# Designing a minibinder against a DUF306 domain-containing protein

The binder covers a patch of β-strands and loops on its target, a DUF306 domain-containing protein. This surface offers a strand edge for backbone pairing and an exposed phenylalanine flanked by arginines.

Target sequence: MTFMLASACTNSVAEGDEASDSEPPLSLAESSWVLAEISAGQAADAQSEAVEEGLYTLLFRADGSAAMRFDCNRGFGRWQVVEDGGAGQGSIAITDMGVTKALCPPTSISDRVIADFAAFDRYKLVGEQLELKIEQKSVSYHWVRTDQEALIEGSE

Starting binder: PPPYIVVDFADNFKNLDSFEEMLEEFRKRYPDREFRFEFRGKEFYSLADVKKAIEKFFERRKRQ

The two are predicted to dock like this:
Amino acid sequence: MTFMLASACTNSVAEGDEASDSEPPLSLAESSWVLAEISAGQAADAQSEAVEEGLYTLLFRADGSAAMRFDCNRGFGRWQVVEDGGAGQGSIAITDMGVTKALCPPTSISDRVIADFAAFDRYKLVGEQLELKIEQKSVSYHWVRTDQEALIEGSE
Amino acid sequence: PPPYIVVDFADNFKNLDSFEEMLEEFRKRYPDREFRFEFRGKEFYSLADVKKAIEKFFERRKRQ
Repeated sequence: MTFMLASACTNSVAEGDEASDSEPPLSLAESSWVLAEISAGQAADAQSEAVEEGLYTLLFRADGSAAMRFDCNRGFGRWQVVEDGGAGQGSIAITDMGVTKALCPPTSISDRVIADFAAFDRYKLVGEQLELKIEQKSVSYHWVRTDQEALIEGSE
Repeated sequence: PPPYIVVDFADNFKNLDSFEEMLEEFRKRYPDREFRFEFRGKEFYSLADVKKAIEKFFERRKRQ
């Protein structure tokens, strides 16, 4: 009775109308993001920094790879999450990164953003908003979902 | 001289098998471009050489 191994009857329910995949309720897989804001500090003392739209993008692929734009540079790496503390949040790691080393304009924050990518350890996904956090520094990156895959990959 | 692109590898690389996949992604993004590689401030002209350098780095950290 407690064993779900007897999956015979239950399986027939999911066969016909399965929302194939388009319903990964709070999964990052196959999602695209544009950085909008970086905040630092706790709650009421948080300081925020607006980021020029379109300079920093992040694509999570279902095969575990990630593609990034860092201003004038491009990066590729791997991503892993472990959901924890509720749906759509948990731990994250972006690893195995290779990033181009073009010299961006002097006002660019690309070096800081690239360094922070290696340190992200928490994520929280709420609708069209994604927060990537460095818990020890109380720094959060706030991303907005984008449907413009061409914009993320179009600068070839 | 034709331009080349330097790819700098993070020193927290965990899966060395992903090098070929990553290089393929860079080749798709930058067709007809030559690549150079960098790891911990040193430049390498082949993927095999930078891969070897990363392997040595991890071996030394295992031994402390």

The binder's first strand pairs with target M97, V99 and K101. Its first helix lays M22 and F26 against target F76, while E21 and E25 form salt bridges with target R78 and R61. Throughout, residues cited with numbers of 61 or above are the target's, and the rest are the binder's.

All structures are computer models, and all binding effects are predicted from them rather than measured. Each design mutates the parent, the best binder so far.

## 1. K28E+R29Y

K28 makes no steady contact, while R29 touches S155, E156 and the similarly charged R74. How does K28E+R29Y compare with the parent?

Result: It is predicted to match the parent, which stays. Y29 hydrogen-bonds to R74 and rests against F76 and E153, yet the pair brings no net gain.

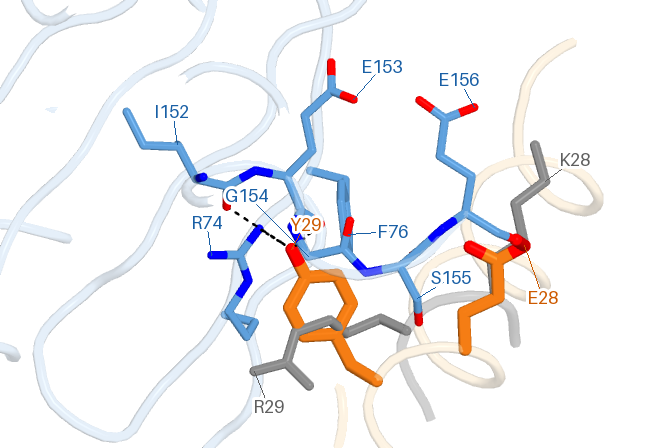
R29Y and K28E near target R74, F76 and I152–E156, with old side chains gray, new ones orange and target residues blue. The close-ups each come from a single predicted structure, whose polar contacts are dashed; some don't hold up in repeat predictions, and the text doesn't count them.

## 2. M22Q+Y30V

M22 lies against F76, M97 and G98, and Y30 against T100. With M22Q+Y30V, is binding predicted to drop?

Result: Yes, it is predicted to drop. The binder shifts, Q22 hydrogen-bonds to the A66 and G77 backbones, and V30 only grazes E156. Lost nonpolar packing and a broken E25–R61 salt bridge may be responsible.

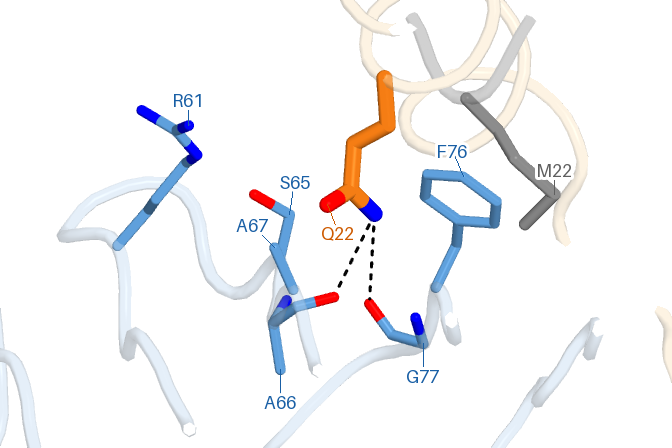
M22Q near target S65, A66, F76 and G77, with the old binder laid onto the new pose.

## 3. N12M+S18R

N12 brushes I94, D96 and A118, and S18 brushes R78 and D96. Is N12M+S18R worth synthesizing for tighter binding?

Result: No, predicted binding is much worse. M12 makes only glancing contacts, while R18 presses against R78, where the positive charges probably repel.

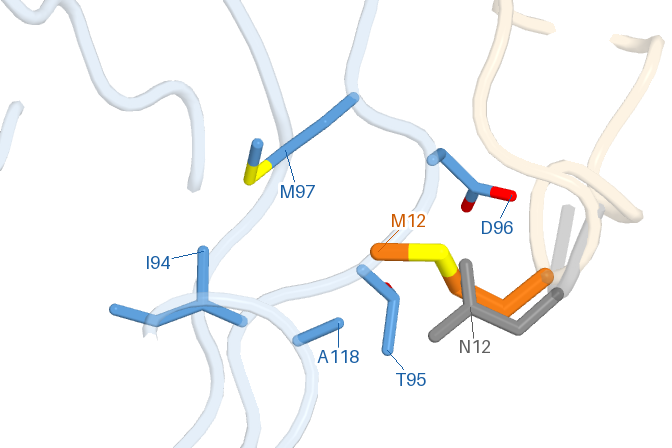
N12M near target I94–M97 and A118.

## 4. V7I+A10S

V7 rests on G98, and A10 pairs with the M97 backbone. In the model, does V7I+A10S tighten or loosen the complex?

Result: It tightens the modelled complex and becomes the parent. I7 still covers G98, and S10 adds a side-chain hydrogen bond to the M97 backbone. That bond, fuller packing over the glycine, or both may help.

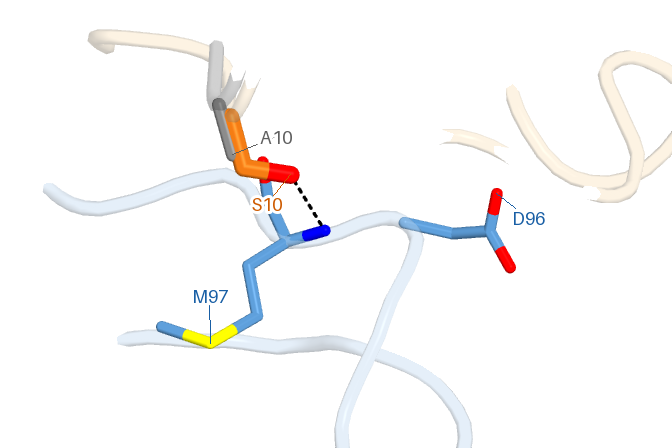
A10S beside target D96 and M97.

## 5. S10E+E25D

S10 hydrogen-bonds to M97, while E25 pairs with R61 and touches F76. Would ordering S10E+E25D give you a better binder?

Result: No, a much worse one is predicted. E10 loses the side-chain bond to M97, and the shorter D25 keeps its salt bridge but leaves F76. Either loss could matter.

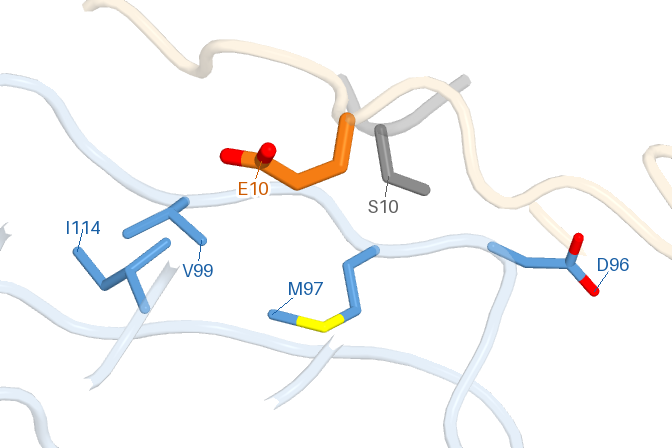
S10E near target D96, M97, V99 and I114.

## 6. F26W+R29I

F26 covers F76, G98 and T100, while R29 bonds to the E153 backbone. How does F26W+R29I fare against the parent?

Result: It is predicted to fall far short. W26 contacts R74, G75, F76 and T100 but leaves G98, and I29 touches R74 without hydrogen bonding. The larger ring may fit poorly, or the polar contact may be missed.

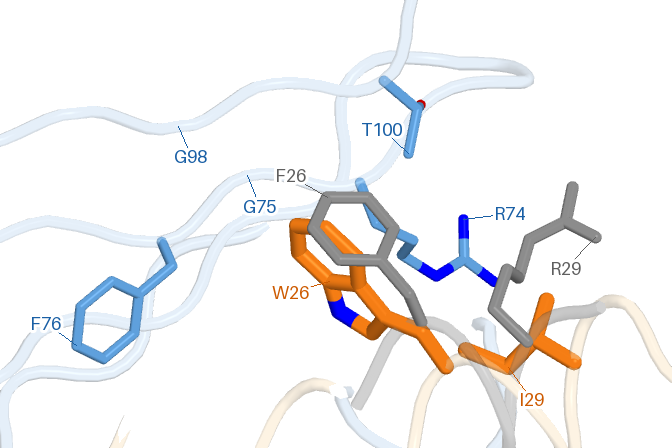
F26W and R29I near target R74, F76, G98 and T100, with the old binder laid onto the new pose.

## 7. F26M+R29T

Again F26 starts on F76, G98 and T100, and R29 on E153. Assuming F26M+R29T, is binding predicted to drop?

Result: Yes, it is predicted to drop sharply. M26 keeps F76 and T100 but loses G98, and T29 touches R74. Phenylalanine may span this patch best, though both its replacements come with a change at 29.

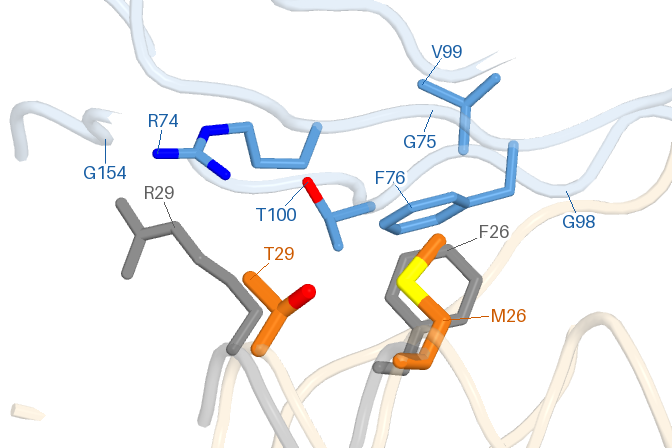
F26M and R29T near target R74, F76, G98 and T100.

## 8. I5N+N12K

I5 leans on T100, while N12 touches T95 and bonds to the I94 backbone. Is I5N+N12K worth making?

Result: No, it is expected to bind far worse. N5 has no steady contact, and K12 turns toward A118. Losing the nonpolar contact with T100 is one plausible cause.

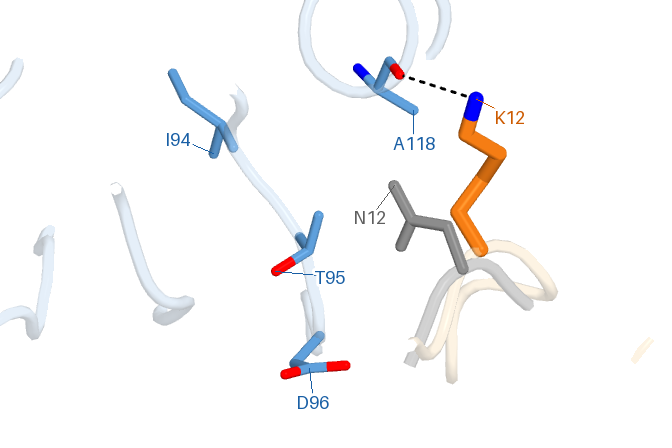
N12K near target I94, T95, D96 and A118.

## 9. D8E+F13R

D8 pairs with the V99 backbone and touches K101, while F13 rests on D96. Does D8E+F13R tighten or loosen the modelled complex?

Result: Neither; computed binding is about level, and the parent stays. E8 preserves the old contacts, and R13 adds a salt bridge to D96 with no evident benefit.

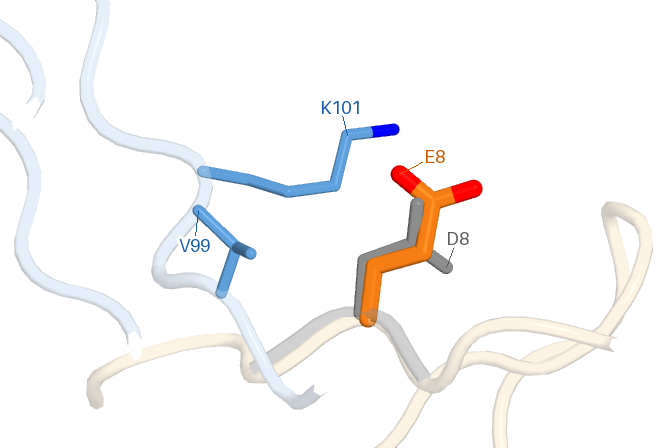
D8E beside target V99 and K101.

## 10. F9Y+R29Y

F9 touches G98, and R29 bonds to E153 while lying near positive R74. Would ordering F9Y+R29Y give you a better binder?

Result: Yes, a better binder is predicted, and it becomes the parent. Y9 settles against D96 and M97. Y29 touches F76 and hydrogen-bonds to R74 and the I152 and G154 backbones, while N12 and S18 gain bonds to D96. Relieving repulsion may help, but R29Y brings no gain in design 1, so the accompanying mutations probably matter.

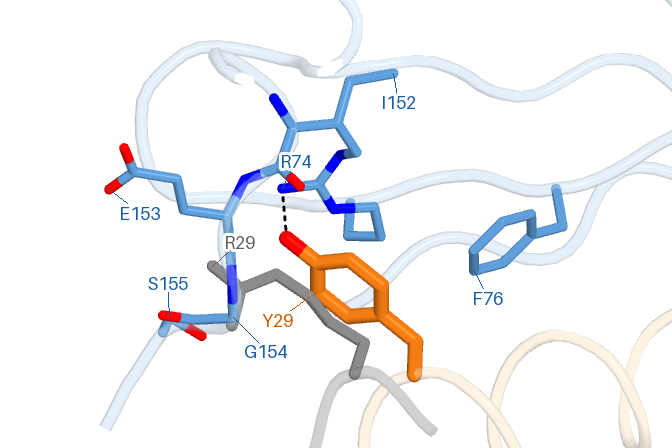
R29Y near target R74, F76 and I152–S155.

## 11. S10A+Y29I

S10 pairs with the M97 backbone, and Y29 bonds to R74, I152 and G154. How does S10A+Y29I compare with the parent?

Result: It is predicted to underperform by a wide margin. A10 keeps the pairing, while I29 touches R74 and F76 but cannot replace tyrosine's hydrogen bonds. That loss probably contributes, as may Y9 leaving D96 and M97.

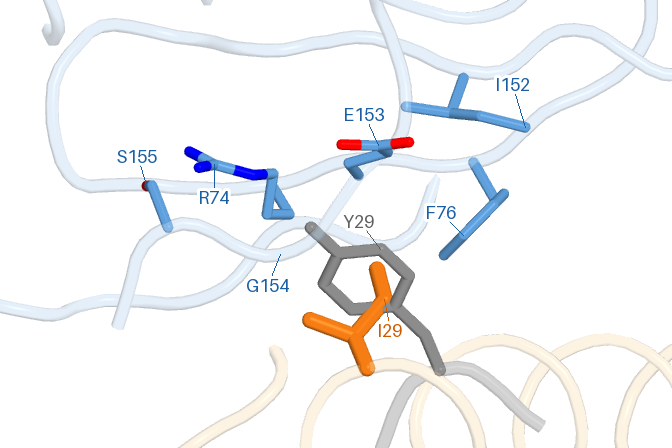
Y29I near target R74, F76 and I152–S155.

## 12. D8I+S10Q

D8 and S10 pair with the backbones of V99 and M97, respectively. With D8I+S10Q, is binding predicted to drop?

Result: Yes, a drop is predicted. Both pairings survive, but Y9 slips back to G98 and S18 loses its bond to D96. Removing a negative charge beside K101 may also hurt.

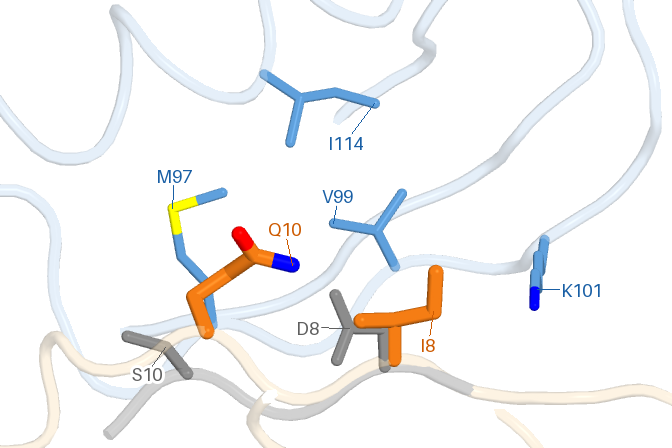
D8I and S10Q near target M97, V99, K101 and I114.

## 13. I7M+D8S

I7 covers G98, and D8 contacts V99 and K101. Is I7M+D8S worth synthesizing?

Result: No, predicted binding is far weaker. S8 retains both contacts, but M7 leaves G98 and only skims V99. A β-branched side chain, which favors strand geometry, may suit position 7 better.

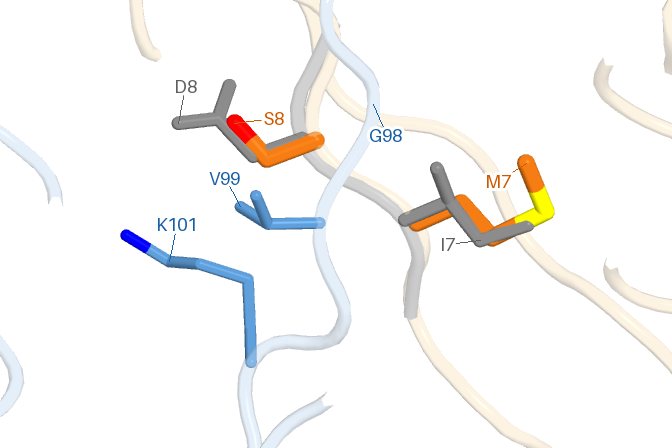
D8S and I7M near target G98, V99 and K101.

## 14. D8P+Y30L

D8 pairs with the V99 backbone, and Y30 now hydrogen-bonds to S155. Does D8P+Y30L tighten or loosen the modelled complex?

Result: It loosens the modelled complex greatly. P8 touches M97, L30 has no steady partner, and the strand slides so that V6 pairs with V99 and Y4 with K101. Proline lacks a backbone NH, which probably disrupts the original pairing.

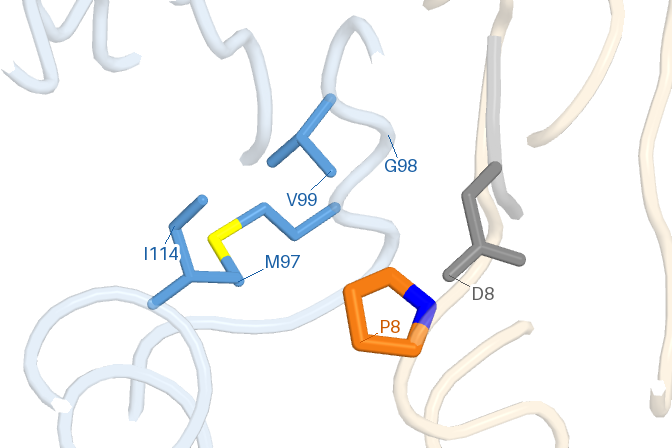
D8P near target M97, G98, V99 and I114, with the old binder laid onto the new pose.

## 15. D8E+Y30F

D8 contacts V99 and K101, and Y30 bonds to S155. Would ordering D8E+Y30F give you a better binder?

Result: No, a worse one is predicted. E8 keeps its contacts, while F30 rests on R74 and T100 without the S155 bond. Since design 9 tolerates D8E, the missing hydroxyl is the likelier cause, although the parents differ.

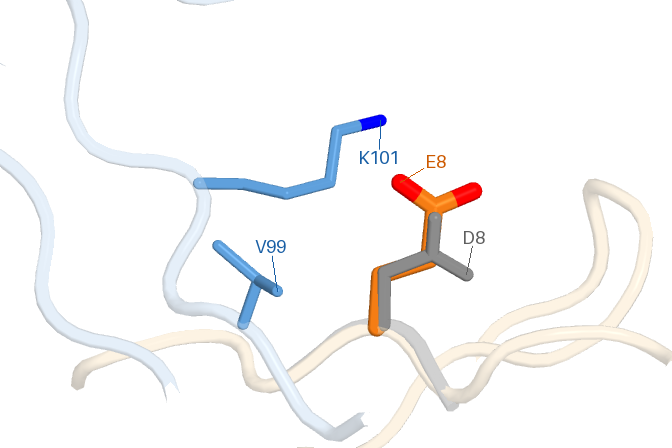
D8E beside target V99 and K101.

## 16. D8A+E21Y

D8 lies against K101, and E21 forms a salt bridge with R78. How does D8A+E21Y measure up to the parent?

Result: It is predicted to underperform. A8 keeps the strand pairing, and Y21 trades the salt bridge for hydrogen bonds to R61 and S65. Removing two acids probably reduces attraction to this positive patch.

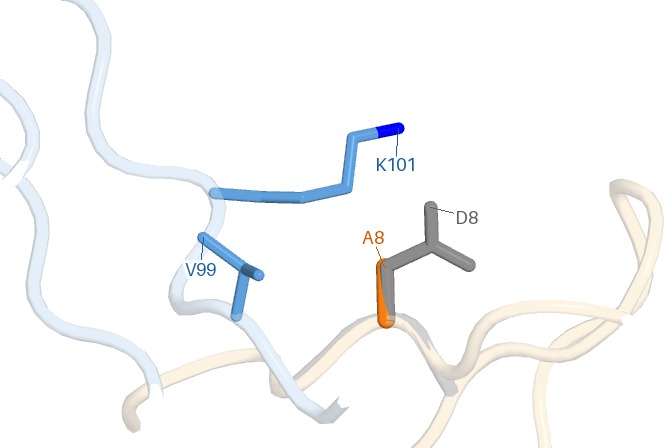
D8A beside target V99 and K101.

## 17. F13I+Y29E

F13 rests on D96, while Y29 touches F76 and bonds to R74, I152 and G154. Assuming F13I+Y29E, is binding predicted to drop?

Result: No, it is predicted to stay about level, and the parent is kept. I13 hardly reaches D96, and E29 forms salt bridges with R69 and R74, which may offset the lost contacts.

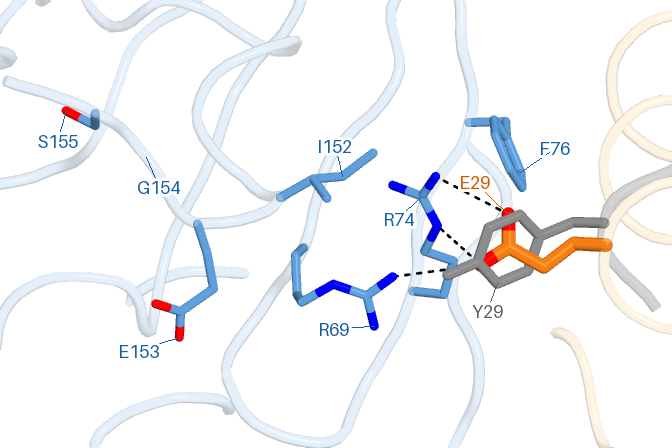
Y29E near target R69, R74, F76 and I152–S155.

## What this target wants

The best binder is design 10, carrying V7I+F9Y+A10S+R29Y. It is predicted to bind far better than the start, and its interface is modelled with confidence.

Final sequence: PPPYIVIDYSDNFKNLDSFEEMLEEFRKYYPDREFRFEFRGKEFYSLADVKKAIEKFFERRKRQ

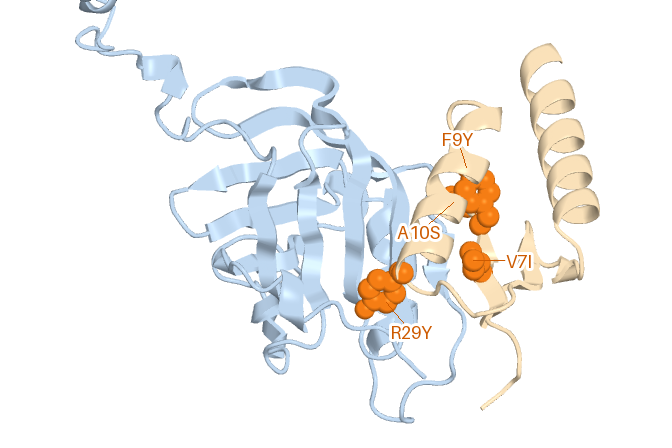
The whole final complex, with the target pale blue, the binder pale orange and side chains that differ from the start as orange spheres.

Because the mutations come in pairs, preferences at single positions are inferences. The predictions favor a binder strand whose positions 6, 8 and 10 pair with target K101, V99 and M97. Along it, they favor isoleucine at 5 and 7, an acid at 8, tyrosine at 9 and a small serine at 10.

On and just beyond the binder's helix, they favor methionine at 22 and phenylalanine at 26 over target F76, glutamates at 21 and 25 facing target R78 and R61, and tyrosine at 30. Position 29 suits a partner for target R74, either tyrosine or glutamate. Loop position 13 appears tolerant.

The predictions argue against proline in the pairing strand, arginine at 18 beside target R78, polar replacements at 5 and 22, long side chains at 10 and 12, and isoleucine or threonine at 29.